# Side-chain changes in a nanobody against a multi-ubiquitin domain-containing protein

Target, from a Gemmatimonadota bacterium multi-ubiquitin domain-containing protein: MADLIFKVNGEEIYADHESLLAEEVLKLAKEKGAIPGNPEDYILQGDKGKYKGDDDRVNLEEDNLFIAIPNKPTPVA

Starting nanobody (VHH): QVQLQESGGGLVQAGGSLRLSCAVSGSISSILRADWYRQAPGKQRELVASLNSDGSTDYADSVKGRFTITRDNAKNTVYLQMNSLKPEDTAVYYCHAFVLLSLDTYDTGEYWGQGTQVTVSS

Predicted structure:
């Protein structure tokens, strides 16, 4: 059932289906501790392109290695 | 092991220009985004310019049209070209980078430089 494995920022993550919104990938990455911030503040980059969370779907059979990149500057004190 | 080193700061008269450099040393695969911040005495550090992962740029209103952020991927270096400098641009300037450490592991890192002083005299 959970046979699909992908990575975000070096963390291995499991999915139970191959088609996900990019925001779902980022939420899983947050839950796994791969990103410290809100999923909406990141873009997802894979081999097939860049994915925006609320519009773009990821096919894990085509793209399973990702970098989540902050799309906003880091807040400072 | 990864370090950011700013350079290019100094003393300049109002209306002058400076180019700041932020060299990323150590083993990295690429710079994924970079930002320049500044901090004047007695003030909070503020964002000046951003180079986003898609190649787009953003600037604080106070520097738009005068400052330009660029990157040289071959040298792992980020630049801030500062033109038409004003005394209110006086601050310590810091670079910040989010980097891909390895294509094999997809590990990432986030780093700050130590800062370089820019002083603009009237």
């Amino acid at each position: 059932m959970a046979d699909l494995i992908f990575k975000v920022n070096g963390e291995e993550i499991y999915a139970d289906h191959e088609s996900l919104l990019a925001e779902e990938v980022l939420k899983l990455a947050k839950e796994k501790g791969a990103i410290p911030g809100n999923p909406e503040d990141y873009i997802l980059q894979g081999d097939k392109g860049k994915y925006k969370g609320d519009d773009d779907r990821v096919n894990l059979e085509e793209d399973n290695l990702f970098i989540a990149i902050p799309n906003k500057p880091t807040p400072v004190a | 092991q990864v370090q950011l080193q700013e350079s290019g700061g100094g003393l300049v008269q109002a209306g002058g220009s400076l180019r700041l450099s932020c060299a990323v040393s150590g083993s990295i695969s690429s710079i994924l985004r970079a930002d320049w911040y500044r901090q004047a005495p007695g003030k909070q550090r503020e964002l000046v310019a951003s180079l986003n992962s898609d190649g787009s740029t953003d600037y604080a209103d106070s520097v738009k049209g005068r400052f330009t952020i660029t990157r040289d991927n071959a040298k792992n270096t980020v630049y801030l070209q500062m033109n038409s400098l004003k005394p209110e641009d006086t601050a310590v300037y810091y670079c910040h980078a989010f980097v891909l450490l390895s294509l094999d592991t997809y590990d990432t890192g986030e780093y700050w430089g130590q800062g370089t002083q820019v002083t603009v005299s009237s």

The site runs from a hydrophobic stretch of the target, L65 to P70, into its C-terminal tail and includes the loop at N9 and G10. The nanobody's three binding loops (CDR1 to CDR3) meet at target I69, while its framework lies against the tail. Numbering is sequential along each chain and follows no antibody scheme.

All structures are modeled, so every effect on binding is a prediction rather than a measurement. Each candidate is compared with the parent, the best design so far.

## T108I

Where T108I is made, predicted affinity slips. In the parent, T108 of CDR3 rests against target N9. Isoleucine is larger and lacks the hydroxyl, but the candidate cannot be placed reliably on the target, so contacts do not explain the loss. The change is dropped.

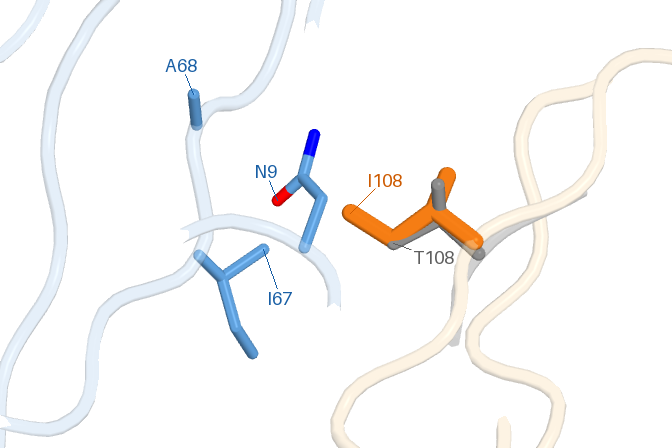
T108I, with the old side chain in gray, the new one in orange and target N9, I67 and A68 in blue. Throughout, dashed lines are the polar contacts of just the one model drawn; the discussion ignores those that don't recur across predictions.

## D54G

If D54G is tested, it should come out level with the parent. D54 in CDR2 only grazes target K50, as does glycine. The carboxylate appears to contribute little in this pose, despite the opposite charge nearby. The parent stays.

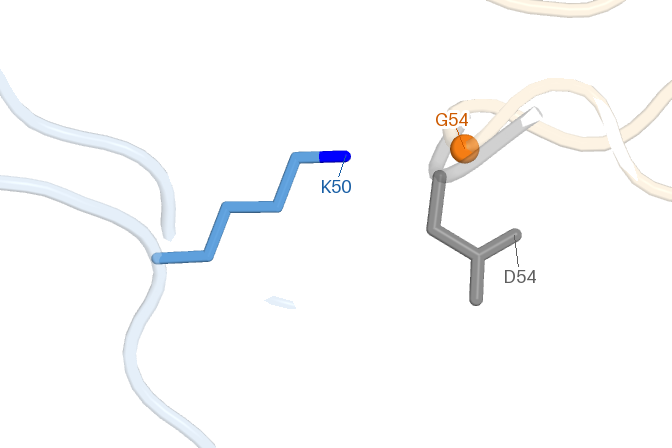
D54G beside target K50.

## N52S

N52S is expected to leave the strength of the complex about unchanged. Neither residue at this CDR2 position holds a lasting contact with the target. Binder R33 trades its hydrogen bond to the target P70 backbone for packing against K72 and P73. The change is not kept.

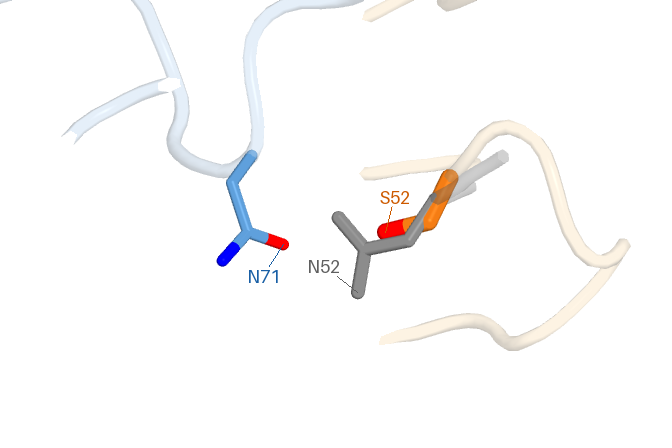
N52S beside target N71.

## S53F and T108V

Where S53F and T108V are made together, predicted affinity climbs. In CDR2, S53 touches only target I69, whereas phenylalanine also reaches I43, Q45 and K50. A broad ring can cover both isoleucines and the carbon portions of polar side chains. Binder V108 keeps the contact with target N9.

Binder R33 shifts its packing from target P70 to I69 and bonds to the K72 backbone, while contacts along the tail rearrange. The ring is a plausible source of the gain, but this pair cannot separate the two effects. Both changes enter the parent.

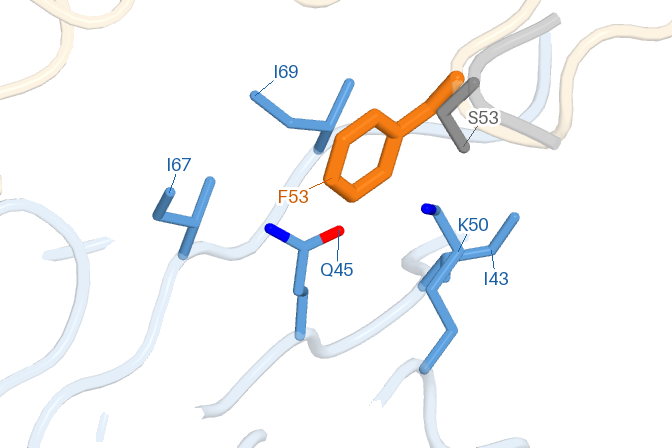
S53F with target I43, Q45, K50, I67 and I69.

## F98H

If F98H is tested, it should fall behind the parent. F98 in CDR3 spans target I69 and P70, but histidine retains only P70, and binder L100 loses target I67. A smaller, more polar ring probably covers this nonpolar surface less well. F98 stays.

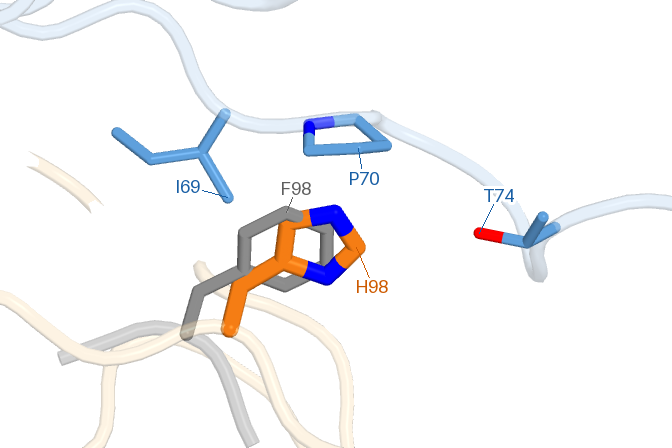
F98H with target I69, P70 and T74.

## R33Y

R33Y is expected to weaken the complex greatly. R33 in CDR1 lies against target I69 and hydrogen bonds to the backbone at P70 and K72. Tyrosine cannot reproduce arginine's flexible reach and multiple donors, which may account for the loss, although the model gives no dependable placement for this candidate. The change is rejected.

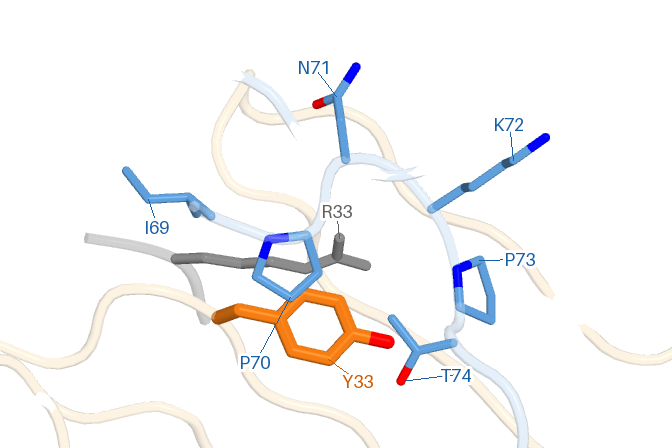
R33Y with target residues I69 through T74.

## N52F and V108T

With N52F and V108T, computed affinity falls. Binder N52 only brushes target N71, while phenylalanine packs against N71 and K72. The restored T108 still meets target N9. Elsewhere, binder R33 loses target I69, and binder H96 loses a hydrogen bond to target T74. The cost could come from the added bulk, the return to threonine or both. Neither change is kept.

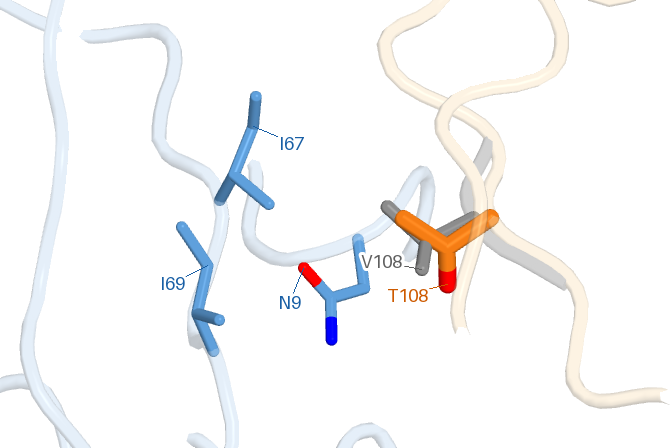
V108T with target N9, I67 and I69.

## F53Y and H96T

A candidate carrying F53Y and H96T should come out about even with the parent. Y53 adds a hydrogen bond to target Q45 and keeps K50 and I69, but gives up I43. In CDR3, H96 bonds to and packs against target T74, whereas threonine has no stable partner. Gains and losses may cancel, or each may be small. The parent is retained.

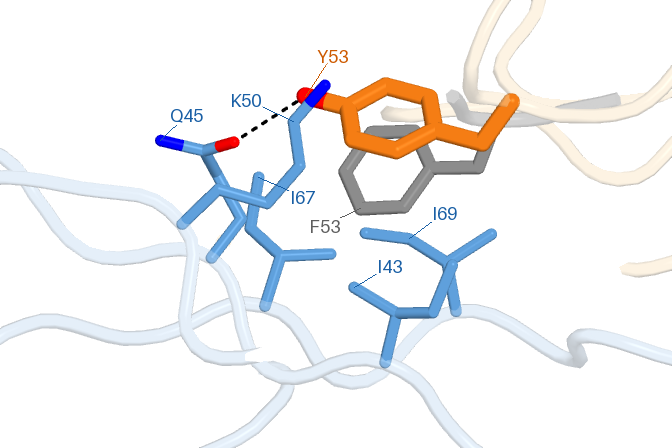
F53Y with target I43, Q45, K50, I67 and I69.

## Y106R

Y106R is expected to strengthen the complex. Like tyrosine, arginine at this CDR3 position makes a backbone hydrogen bond with target G10 and packs against L65 and I67. It also forms a salt bridge with target D47. The likely benefit is a charge pair added while the long carbon chain preserves the packing. R106 is carried forward.

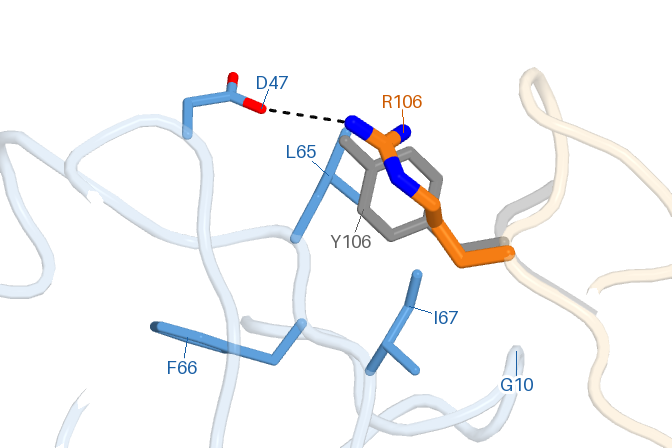
Y106R with target G10, D47, L65, F66 and I67.

## F98V

Where F98V is made, predicted affinity drops sharply. Valine keeps target P70 but no longer reaches I69. Binder R33 also leaves target I69, and binder F53 leaves target I43. Taken with F98H, this suggests that the position needs size as well as hydrophobicity. The parent keeps F98.

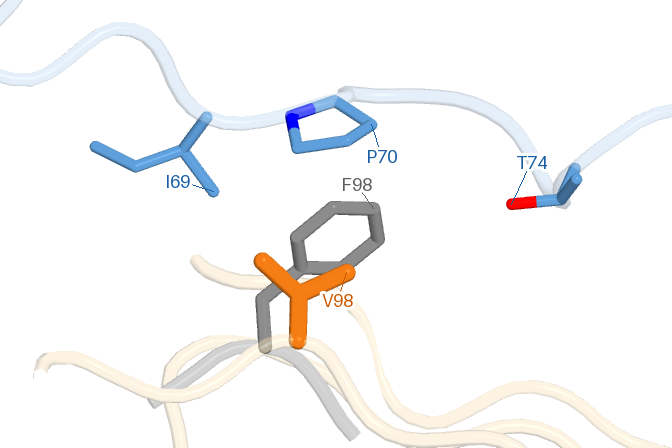
F98V with target I69, P70 and T74.

## E110W

If E110W is tested, it should trail the parent. In the current parent's model, E110 of CDR3 hydrogen bonds to target T74. Tryptophan replaces that bond with packing against target P70 and T74, while binder R33 and F53 lose target I69 and I43, respectively. The added surface apparently does not repay these losses, and the change is dropped.

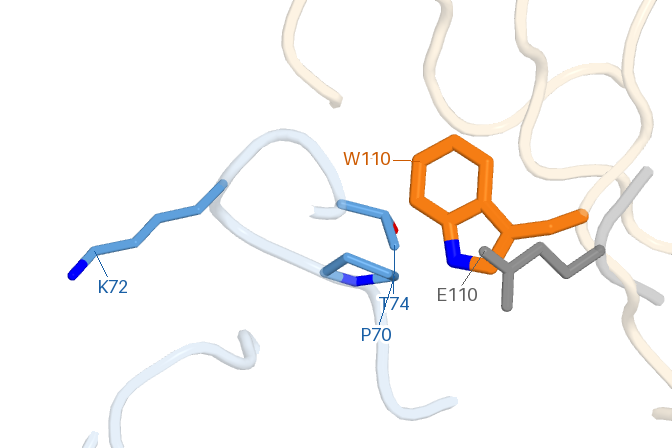
E110W with target P70, K72 and T74.

## F53V

F53V is expected to weaken the complex. Valine still touches target I43, K50 and I69 and engages N71 more closely, but it loses Q45. Binder R33 loses target I69, and framework residues Y37 and R45 give up contacts with the target's tail. Alongside the tyrosine candidate, this suggests that a ring fills the site better than a short branched group. F53 stays.

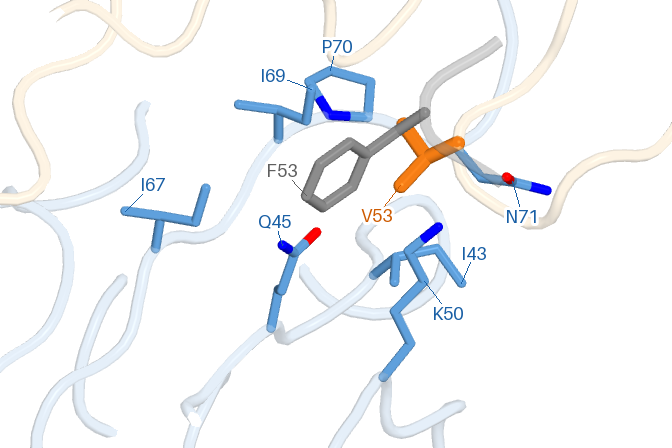
F53V with target I43, Q45, K50, I69 and N71.

## R33H and N52Q

Where R33H and N52Q are combined, modeled affinity falls steeply. H33 rests against target P70 but lacks arginine's hydrogen bond to that backbone and its contact with I69. Q52 only skims target P70 through P73. Binder F53 also loses target I43, Q45 and K50, so the disturbance extends beyond the changed positions. Neither change can be blamed alone, and both are discarded.

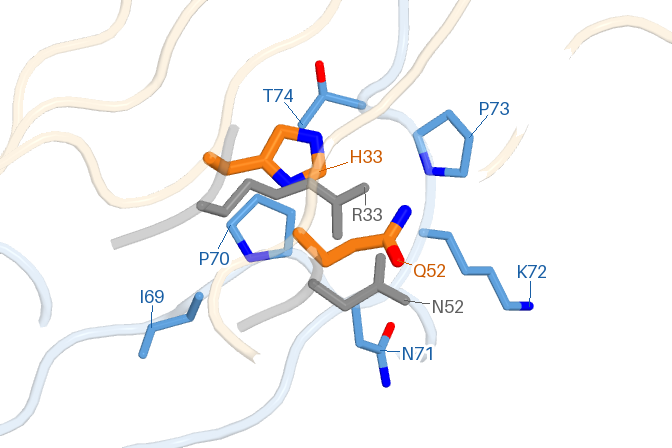
R33H and N52Q with target residues I69 through T74.

## R33Y and D107S

If R33Y and D107S are tested together, they should land far behind the parent. Y33 contacts target I69 and P70 without the hydrogen bond to the P70 backbone, and binder F53 and F98 lose target I43 and I69, respectively. CDR3 position 107 has only marginal contact with target N9 and G10 either way. R33Y is the likelier cause, given its earlier result alone. Neither is kept.

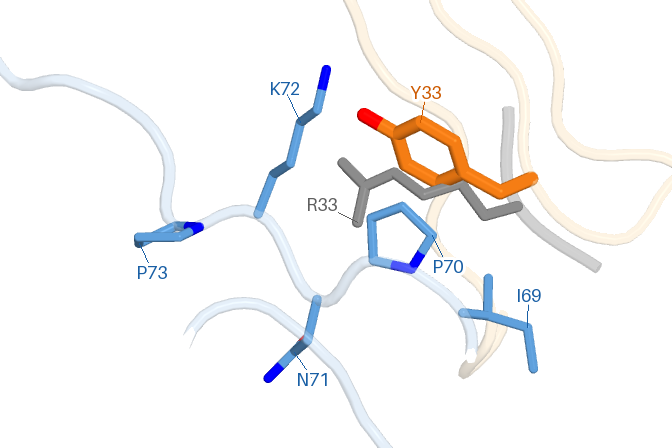
R33Y with target residues I69 through P73.

## L32R and S50P

L32R with S50P is expected to strengthen the complex. In CDR1, L32 touches only target I69; arginine keeps that contact, extends to I67 and hydrogen bonds to Q45. In CDR2, S50 has no persistent contact, whereas proline sits against target P73 and may also stiffen its own backbone.

Binder F53 gains a backbone hydrogen bond with target N71, and binder N52 and R33 gain target K72 and P73, respectively. Framework residues Y37 and R45 release the far end of the tail. Closer loop contacts appear to outweigh that release, though each change's share is unknown. Both enter the parent.

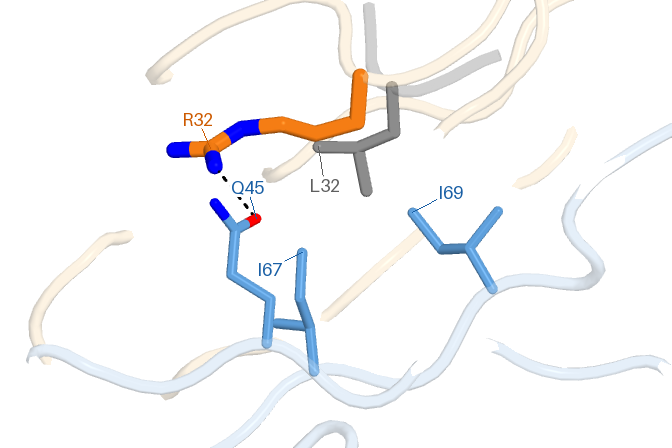
L32R with target Q45, I67 and I69.

## D54N and R106W

With D54N and R106W, predicted affinity drops greatly. Binder D54 now hydrogen bonds to and packs against target N71, whereas asparagine merely grazes target K52. W106 keeps the bond with target G10 and the hydrophobic packing, but loses the D47 salt bridge and a hydrogen bond to the L65 backbone. The nanobody also shifts, and its R33 and P50 leave target P73.

Either change could contribute, since the neutral D54G result comes from a parent in which D54 is hardly engaged. Both are rejected.

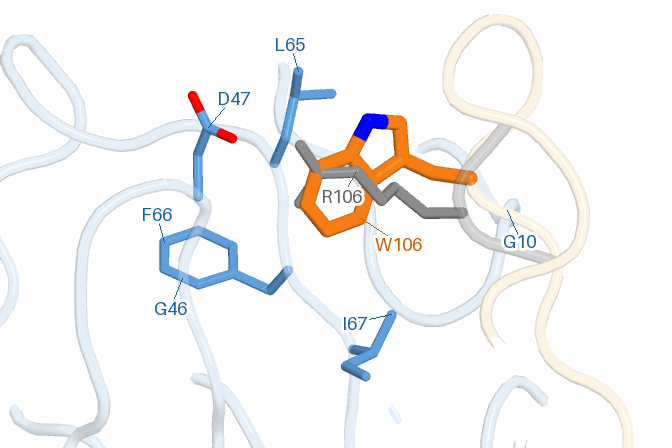
R106W with target G10, D47, L65, F66 and I67.

## R33L and F98N

If R33L and F98N are tested, they should come out far behind the parent. Binder R33 contacts target I69, K72 and P73 and bonds to the P70 backbone, while binder F98 covers target I69 and P70. Leucine has no side-chain donor and asparagine no hydrophobic ring, but no reliable pose emerges to confirm either explanation. The parent stands.

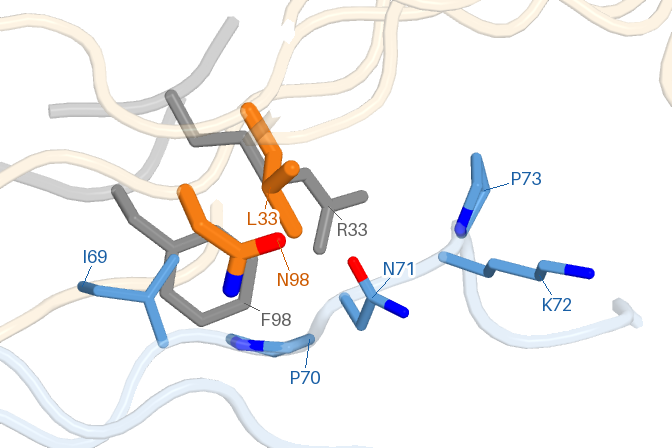
R33L and F98N with target residues I69 through P73.

## The resulting design and what the target favors

The best design carries L32R, S50P, S53F, Y106R and T108V. It is predicted to bind far better than the start, and its interface is modeled with confidence.

Final nanobody: QVQLQESGGGLVQAGGSLRLSCAVSGSISSIRRADWYRQAPGKQRELVAPLNFDGSTDYADSVKGRFTITRDNAKNTVYLQMNSLKPEDTAVYYCHAFVLLSLDTRDVGEYWGQGTQVTVSS

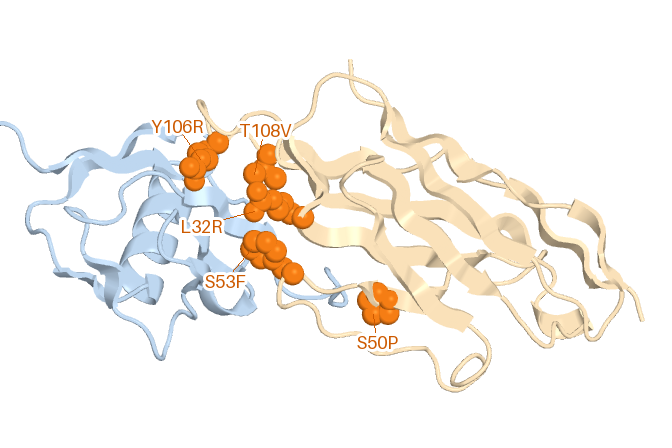
The final complex, with the target in pale blue, the binder in pale orange and side chains that differ from the start as orange spheres.

The predictions favor aromatic cover around target I69, supplied by binder F53 and F98, bordered by arginines that combine packing with a polar bond. Binder R33 reaches the target P70 backbone, and binder R106 pairs with target D47. Binder R32, which bonds to target Q45, the compact P50 against target P73 and the small hydrophobic V108 by target N9 are also favored, though only as members of paired changes. Binder D54 is worth keeping once it engages target N71.

The predictions argue against replacing binder R33, placing smaller side chains at 53 or 98, or introducing isoleucine at 108 or tryptophan at 110. They tolerate losing framework contacts with the far end of the target's tail when the loops gain a closer hold on target I67 through P73.